Scientist: The target is necrosis-inducing secreted protein 1 from Colletotrichum higginsianum, possibly just one domain of it: RIYGIAFPETVKAGDEVEAVITTENYIQAVQDIAIAFGIATEASAYPETLGNALGSFYLGPEESNTLENITETVTIPAGLAPGQYVVAAGLYSLYGASSSPTLSHYNVTVTVGNVTSETYVGSQR

The starting binder is an antibody Fv: VH: EVQLVQSGAEVKKPGSSVKVSCKASGYIFTKYIIHWVRQAPGQGLEWIGEIDPKHRILKYNQKFKDRATLTVDKSTSTAYMELSSLRSEDTAVYYCARNSSKFSPHVMAVWGQGTLVTVSS VL: DIQMTQSPSSVSASVGDRVTITCKASQSIDDYLAWYQQKPGKSPKLLIYKIAGLPSGVPSRFSDSGSGTDFTLTISSLQPEDFATYFCQQDDDDTLTFGGGTKVEIK

The predicted pose of the binder on its target:
């Protein structure tokens, strides 16, 4: 299953970056349907929203129950002021034999600055 | 054969830093996560943190977050753990360990031989 | 952090004995538990990952049971090479934590 996301610790506004979707083994089968990314200031990072859209991606059977991480390319909005932001993801999945619909929310704090870093920060599970 | 070979034992003074290396061989370095774990003499195991080499994705045990730094050199397939502001209670054997992609990113299937770090005045 | 409480801290046993070691989590960790064996002067060795079972080369006399918060490692017939310290580890939280260890000693 998917257990989190990771983003560069520092991102430059306007850069294309690889969002990393982190995966692990899981005791139930999971159908991961889609994941969407957003970015918001810390003050506007509400639990049930993602902020300004960065992108959304179909996953489907081939990208469900994988042990290797999944990568998706997003672009950081060019007009962001320097500072700290929350990158959030919303994941829609169907769990187990009953295909129980489940929403998951992951987030990381990133710094918008002068360069996109090589070092990533990972979300909590 | 998959191997993790660590640097030799070190003796350090309080307030200094130590950097332990862990050279990986026998597998594709960027496909696996490296964990760091320490064991004080006669004590149990304590997880310091992990690094995923492909994107340098870092997670730290909160206890070590302000003093530990995990890095990798992809060109030499080597992971590093640096611990700063050393104190006598940091005396321990420090291990690197690799996960398996078949099991879990957090299950340590392959271990280095360990590096004894002694902190004494 | 999830605390892992291991008991007993040590056990004295003879070759052929059945040995049980318990591990309690401070909250449910489902089946996200691993067991490690460590011999004196050696690195830990993965013994069991509950979800994945026994790694290749681990004897079938080692088994685990339990789920949620209470877990047991069983050695069905202790062999001379089994005298070691055993650790449990939870894999359900962002901070990985180990039990305090159980030393299995010759009687």
């Amino acid at each position: 299953r998917i257990y989190g996301i990771a983003f560069p610790e520092t991102v430059k506004a306007g850069d294309e970056v690889e969002a990393v979707i982190t995966t692990e083994n899981y005791i139930q089968a999971v159908q991961d349907i889609a994941i969407a990314f957003g970015i918001a200031t810390e003050a506007s990072a509400y639990p049930e929203t993602l902020g300004n859209a960065l992108g959304s991606f179909y996953l489907g059977p081939e990208e469900s129950n994988t042990l290797e991480n999944i990568t998706e390319t997003v672009t950081i909005p060019a007009g962001l002021a320097p500072g700290q932001y929350v990158v959030a993801a919303g994941l829609y999945s169907l769990y187990g034999a009953s295909s129980s619909p489940t929403l998951s929310h992951y987030n990381v704090t990133v710094t918008v600055g002068n360069v996109t870093s090589e070092t990533y920060v990972g979300s909590q599970r | 054969e998959v191997q993790l070979v660590q640097s030799g034992a070190e003796v350090k003074k309080p307030g200094s830093s130590v950097k332990v290396s862990c050279k990986a061989s026998g597998y594709i370095f960027t496909k696996y996560i490296i964990h760091w774990v320490r064991q004080a003499p006669g004590q149990g195991l304590e997880w310091i943190g992990e690094i995923d080499p492909k994107h340098r994705i870092l997670k730290y045990n909160q206890k070590f977050k302000d003093r530990a730094t995990l890095t990798v050199d992809k060109s030499t397939s080597t992971a590093y753990m640096e611990l700063s502001s050393l104190r006598s209670e940091d005396t321990a054997v420090y291990y690197c360990a690799r996960n398996s992609s078949k099991f879990s990113p957090h299950v340590m299937a392959v271990w280095g031989q360990g590096t004894l770090v002694t902190v004494s005045s | 952090d999830i605390q892992m409480t291991q008991s007993p801290s040590s056990v004295s046993a003879s070759v052929g004995d059945r040995v049980t070691i318990t591990c309690k989590a401070s909250q449910s960790i489902d089946d996200y538990l691993a067991w490690y064996q460590q011999k004196p002067g050696k690195s830990p060795k993965l013994l069991i990952y509950k979800i994945a079972g026994l790694p290749s080369g681990v004897p079938s006399r080692f088994s685990d049971s339990g789920s949620g918060t209470d877990f047991t490692l069983t050695i069905s017939s202790l062999q001379p090479e089994d005298f070691a310290t055993y650790f449990c580890q939870q894999d359900d939280d962002d901070t990985l934590t180990f039990g305090g260890g159980t030393k299995v000693e010759i009687k």

Where does it sit?

Colleague: Across several strands and the loops around Asn25, Leu67 and Glu118 to Arg125. Unprefixed residues are the target's, while H: and L: mark the antibody's heavy and light chains, each numbered sequentially. All structures and outcomes here are computed predictions, with no experiment behind them.

Scientist: What does L:Ala52Phe do? That alanine has no lasting contact with the target.

Colleague: Predicted binding is unchanged. The ring reaches Asn25, apparently to little benefit. The starting design remains the parent, the best so far, on which each variant is built and against which it is judged.

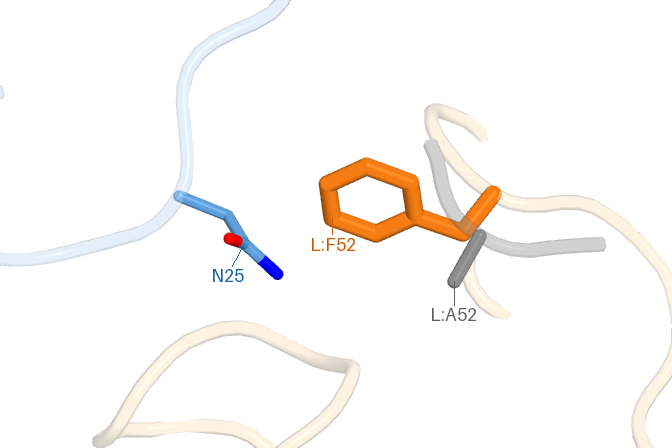
L:Ala52Phe beside Asn25, with the old side chain gray, the new one orange and the target blue. Only one of the repeated predictions is pictured each time, with dashes for its possible hydrogen bonds; the text counts only contacts that most of the models share.

Scientist: And L:Asp92Lys, where the aspartate only grazes Arg125?

Colleague: Predicted affinity increases, making this the parent. Lysine also just grazes Arg125, but L:Tyr32 gains a hydrogen bond to Arg1, so the benefit may be indirect.

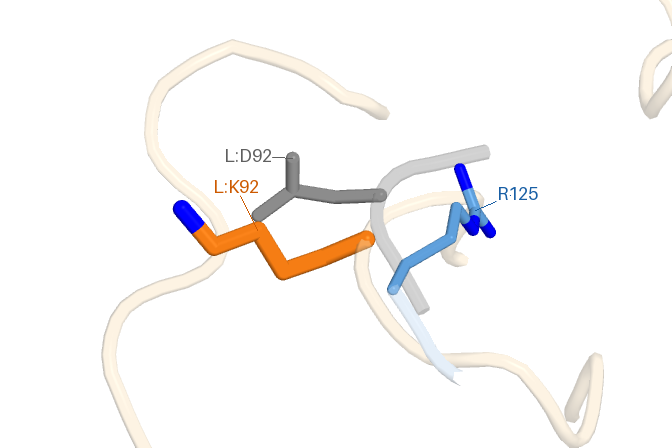
L:Asp92Lys near Arg125.

Scientist: H:His55 hydrogen-bonds to Glu18, lies against Val20 and Tyr120, and pairs with Tyr120's backbone. What about H:His55Met?

Colleague: It ranks far lower, and the model cannot place it reliably. Methionine lacks histidine's polar ring, so losing the Glu18 bond is a plausible cause.

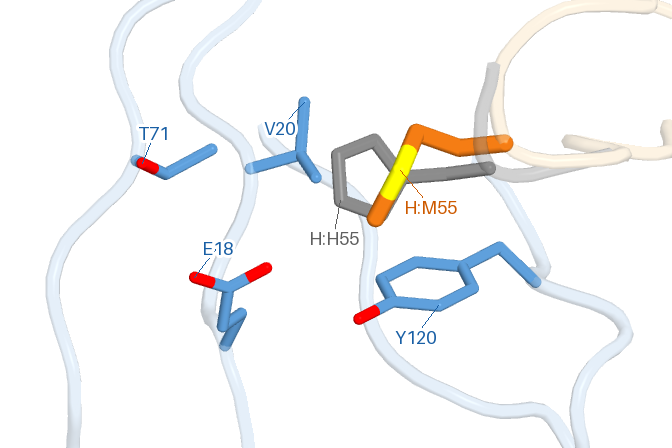
H:His55Met with Glu18, Val20, Thr71 and Tyr120.

Scientist: H:Ser101 brushes Leu67. How does H:Ser101Gly fare?

Colleague: Predicted binding is probably reduced. Glycine holds no contact, and H:Pro105 leaves Tyr3, although H:Lys54 gains a salt bridge to Glu68 and H:Lys102 bonds to the backbone of Thr23 and Asn25. Glycine may make this CDR-H3 loop too flexible.

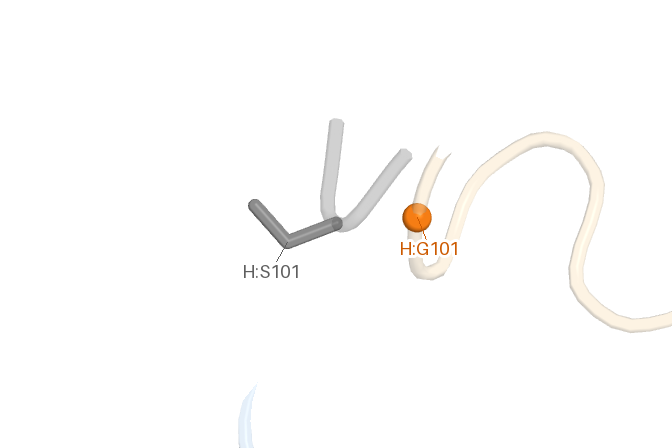
H:Ser101Gly, with no target residue near enough to draw.

Scientist: Suppose H:Asp52Leu, H:Arg56Ser and H:Phe103Gln come together. The aspartate hydrogen-bonds to Asn69, the arginine pairs with Glu118 and Tyr120's backbone, and the phenylalanine skims Asn25.

Colleague: Predicted affinity decreases sharply, and no dependable arrangement emerges. Lost polar contacts might contribute, but no single mutation can be blamed.

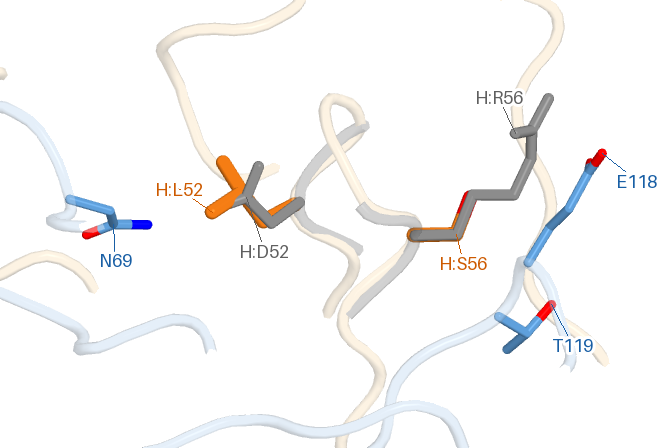
H:Arg56Ser and H:Asp52Leu with Asn69, Glu118 and Thr119.

Scientist: What of H:Lys59Tyr, L:Asp91Gln and L:Lys92Thr? H:Lys59 bonds to Ser123's backbone near the like-charged Arg125. L:Asp91 holds Arg125 by a salt bridge and a backbone hydrogen bond, while L:Lys92 hardly reaches it.

Colleague: This variant probably ranks lower. Tyrosine keeps the Ser123 bond and rests on Gly122 and Arg125, threonine stays marginal, and glutamine disengages. H:Glu50 gains a salt bridge to Arg125, but CDR-H3 loses packing against Tyr3 and Glu24, which may outweigh the gains.

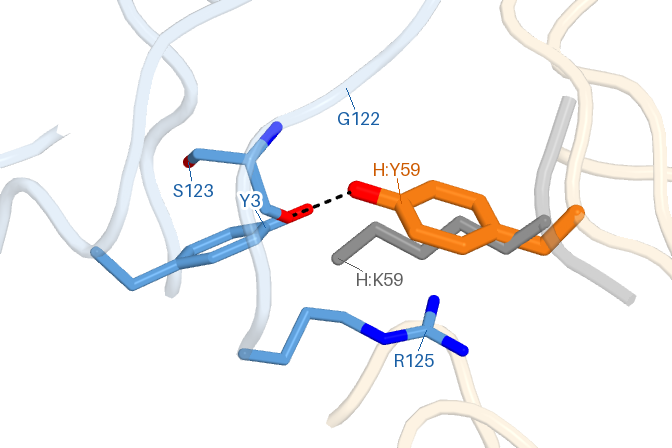
H:Lys59Tyr with Tyr3, Gly122, Ser123 and Arg125.

Scientist: How about H:Lys102Glu with L:Tyr32Arg? The lysine lightly touches Asn25 and Leu67, and the tyrosine bonds to Arg1.

Colleague: The pair is predicted to strengthen binding and is carried forward. L:Arg32 forms a salt bridge with Glu24 and bonds to Asn25's backbone, while the backbones of H:Glu102 and H:Phe103 also bond to Asn25. Together these seem to outweigh placing a positive charge near Arg1 and Arg125.

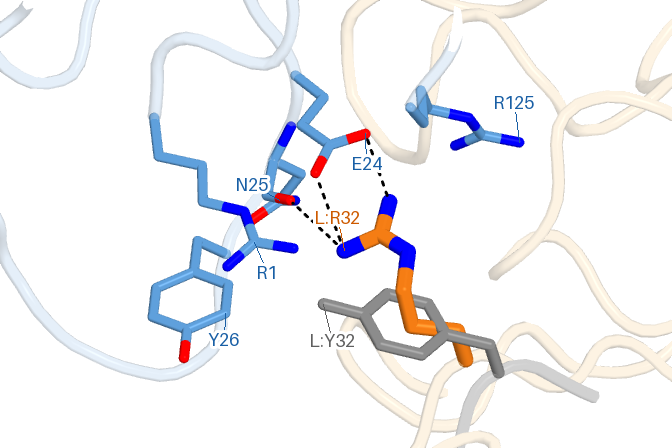
L:Tyr32Arg with Arg1, Glu24, Asn25, Tyr26 and Arg125.

Scientist: Take H:Ile33Tyr, H:Ser101Pro and H:His106Phe. The isoleucine has no stable contact, and the serine brushes Leu67. The histidine lies against Tyr3 and Arg125 and hydrogen-bonds to Glu24 and Arg125.

Colleague: Predicted binding is improved, and all three join the parent. Tyrosine hydrogen-bonds to Tyr3 and Asn69, proline settles against Leu67, and phenylalanine keeps histidine's packing without its hydrogen bonds. Some bonds elsewhere disappear, including H:Asp52's to Asn69. Tyrosine's reach and a stiffer loop could both help, though their effects aren't separated.

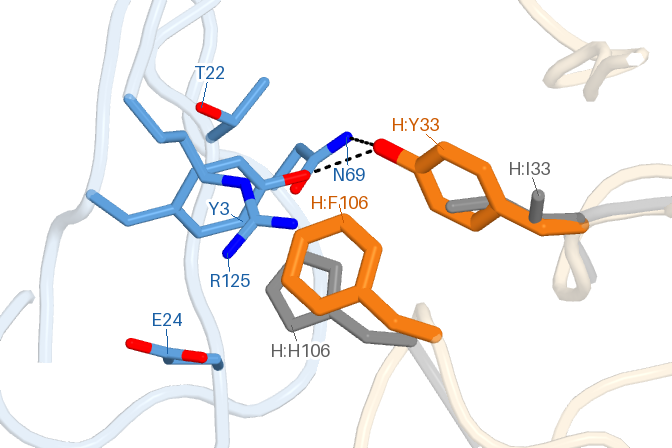
H:His106Phe and H:Ile33Tyr with Tyr3, Thr22, Glu24, Asn69 and Arg125.

Scientist: H:Lys31 forms a salt bridge with Glu68. What happens with H:Lys31Arg?

Colleague: It ranks about level, so lysine stays. Arginine only just reaches Glu68, suggesting that this particular bridge contributes little.

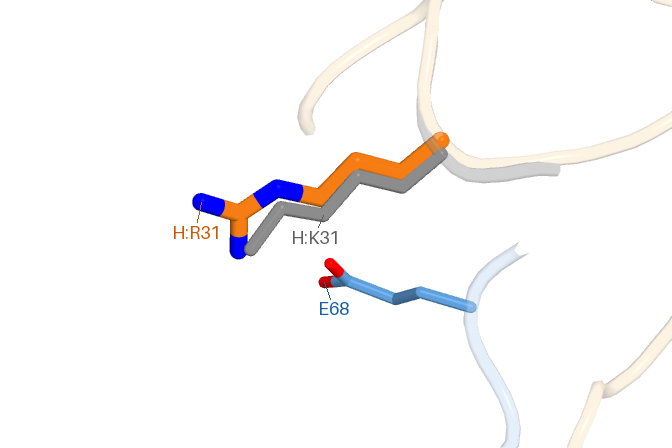
H:Lys31Arg near Glu68.

Scientist: And L:Ala52Phe on this parent, where alanine still lacks a steady partner?

Colleague: Predicted affinity increases slightly, and the mutation is kept. The ring now lies across Asn25, Tyr26 and Ile27. The intervening mutations may position that loop to meet it more fully.

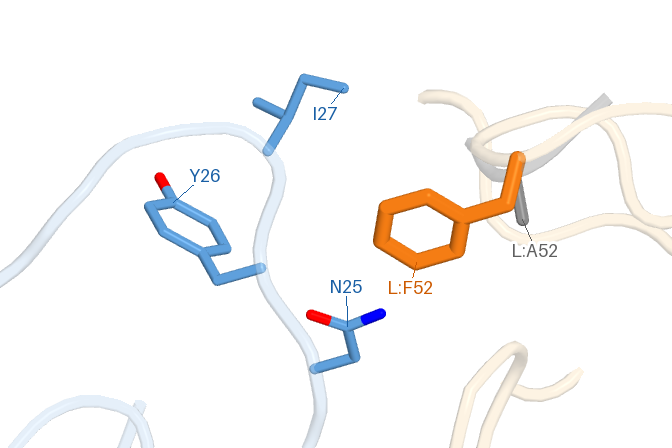
L:Ala52Phe with Asn25, Tyr26 and Ile27.

Scientist: Consider H:Ile57Leu, L:Ile51Leu and L:Asp91Gln. H:Ile57 sits on Ala6, Val20 and Tyr120, L:Ile51 skims Ile27, and L:Asp91's backbone bonds to Arg125.

Colleague: The set is predicted to be harmless, but the parent stands. H:Leu57 trades Val20 for Val121, L:Leu51 loses touch, and L:Gln91 keeps the backbone bond. Similar hydrophobic packing, and a bond that needs no particular side chain, may explain the tolerance.

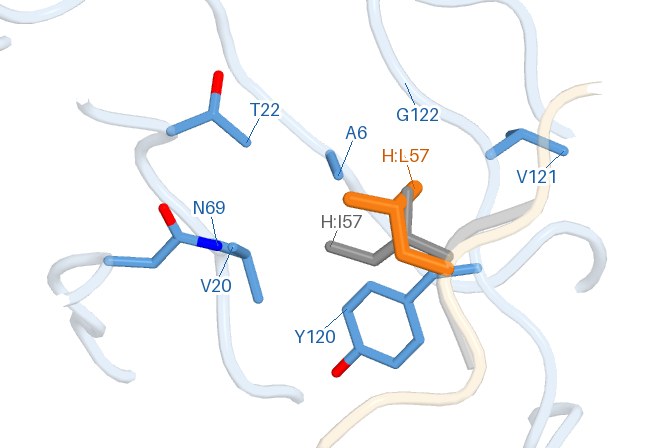
H:Ile57Leu with Ala6, Val20, Thr22, Asn69, Tyr120, Val121 and Gly122.

Scientist: What about H:Asp52Ile, H:Arg56Ile and H:Glu102Tyr? The aspartate now only grazes Asn69. The arginine contacts Glu118, Thr119 and Tyr120's backbone, and the glutamate's backbone bonds to Asn25.

Colleague: Predicted binding is unchanged, and none is kept. H:Ile52 brushes Tyr3 and Asn69, and both backbone bonds survive. The Glu118 salt bridge goes, so it looks dispensable here, and its loss alone may not explain the earlier result with H:Arg56Ser.

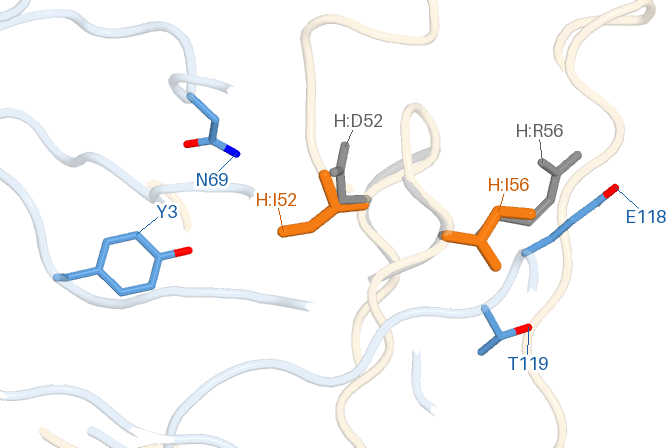
H:Arg56Ile and H:Asp52Ile with Tyr3, Asn69, Glu118 and Thr119.

Scientist: And H:Leu58Phe, H:Pro101Ile and L:Asp94Gln? The leucine touches Thr119 and pairs with Tyr120's backbone, and the proline meets Leu67. The aspartate rests on Gln124 and grips Arg125 by a salt bridge and a hydrogen bond.

Colleague: They are predicted to weaken binding greatly. Both heavy-chain replacements keep their contacts, but L:Gln94 engages only Gln124, and L:Lys92's backbone also loses a bond to Arg125. Releasing Arg125 is the likeliest cause, though no variant isolates it.

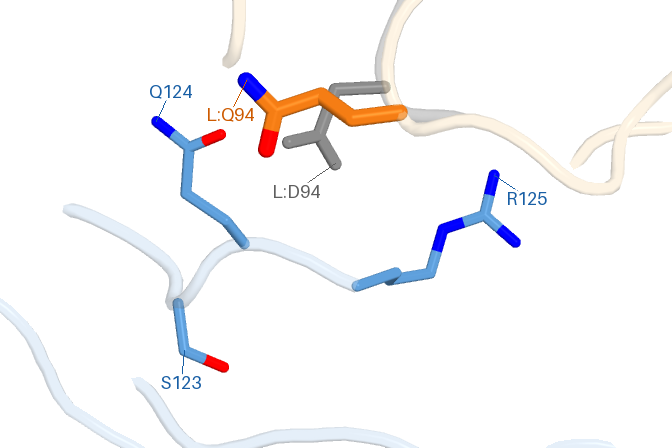
L:Asp94Gln with Ser123, Gln124 and Arg125.

Scientist: How do H:Pro101Met, L:Phe52Met and L:Asp91Glu fare? The old residues contact Leu67, Asn25 through Ile27, and Arg125, respectively.

Colleague: Predicted binding is reduced. H:Met101 reaches Leu67 and Glu68, L:Met52 misses Ile27, and L:Glu91 gains a salt bridge to Arg125 but approaches Glu24. A looser loop, lost ring packing or charge repulsion could each contribute.

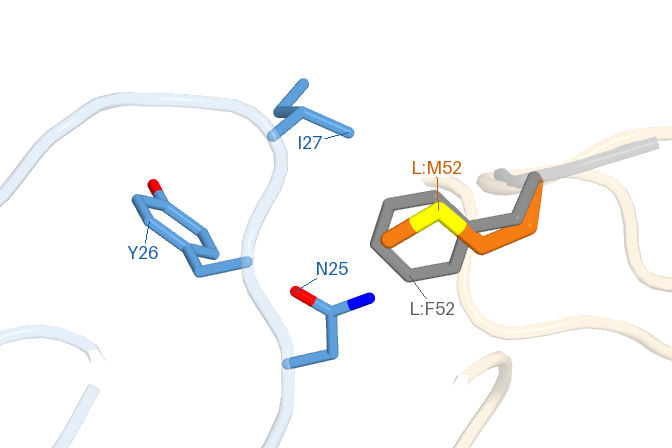
L:Phe52Met with Asn25, Tyr26 and Ile27.

Scientist: H:Glu102 bonds to Asn25 through its backbone. What does H:Glu102Thr do?

Colleague: Predicted affinity holds steady, so glutamate remains. Threonine makes the same bond, as tyrosine does, suggesting that the backbone matters most here.

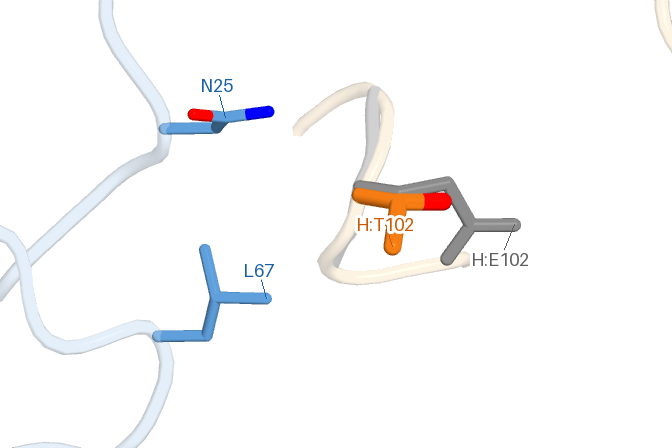
H:Glu102Thr with Asn25 and Leu67.

Scientist: And H:His55Ile? The histidine still bonds to Glu18 and lies against Val20 and Tyr120.

Colleague: It is predicted to be very harmful. Isoleucine preserves that packing but cannot bond to Glu18. Taken with methionine, this suggests that hydrophobic bulk alone cannot replace histidine.

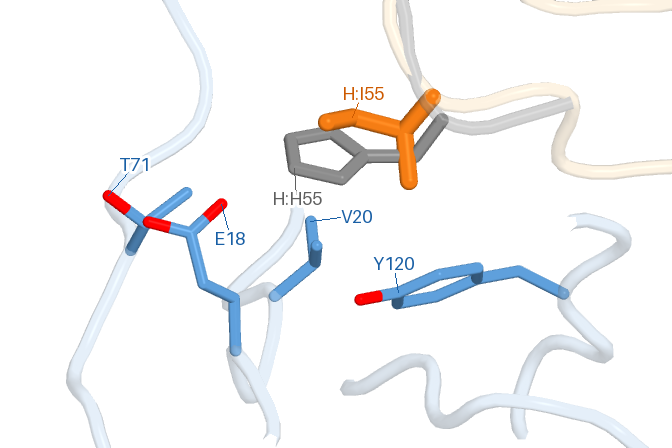
H:His55Ile with Glu18, Val20, Thr71 and Tyr120.

Scientist: Which design ranks highest overall?

Colleague: The current parent, which ranks far higher than the start and has a confidently predicted interface: VH: EVQLVQSGAEVKKPGSSVKVSCKASGYIFTKYYIHWVRQAPGQGLEWIGEIDPKHRILKYNQKFKDRATLTVDKSTSTAYMELSSLRSEDTAVYYCARNSPEFSPFVMAVWGQGTLVTVSS VL: DIQMTQSPSSVSASVGDRVTITCKASQSIDDRLAWYQQKPGKSPKLLIYKIFGLPSGVPSRFSDSGSGTDFTLTISSLQPEDFATYFCQQDKDDTLTFGGGTKVEIK

It carries H:Ile33Tyr, H:Ser101Pro, H:Lys102Glu, H:His106Phe, L:Tyr32Arg, L:Ala52Phe and L:Asp92Lys.

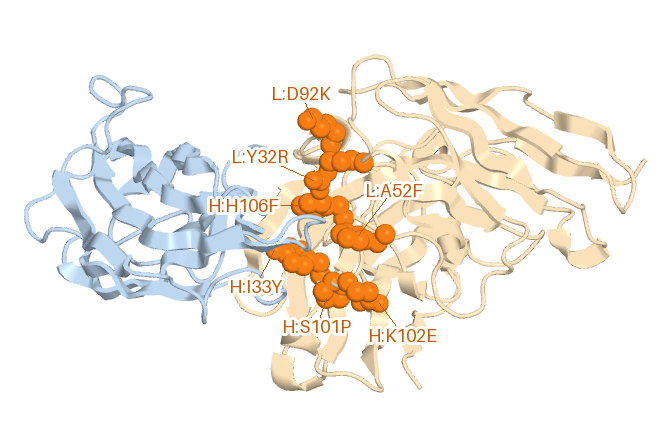
The final complex, with the target pale blue, the binder pale orange and side chains that differ from the start as orange spheres.

Scientist: So what does this target want from a binder?

Colleague: The predictions most clearly favor H:His55, a polar ring that bonds to Glu18 while covering Val20 and Tyr120. Beside it, they favor a hydrophobic side chain at H:57 and backbone pairing with Tyr120 from H:56 and H:58. Arg125 appears to want an acid at L:94, supported by neighboring backbone bonds.

With less certain individual credit, they favor L:Arg32 opposite Glu24, H:Tyr33 linking Tyr3 and Asn69, H:Pro101 against Leu67, and H:Phe106 over Tyr3 and Arg125. L:Lys92 helps, and L:Phe52 adds a little once it spans Asn25 to Ile27. H:31 and H:102 allow some variety.

The predictions argue against nonpolar replacements for H:His55 and, more tentatively, against neutralizing L:Asp94 or putting glycine at H:101.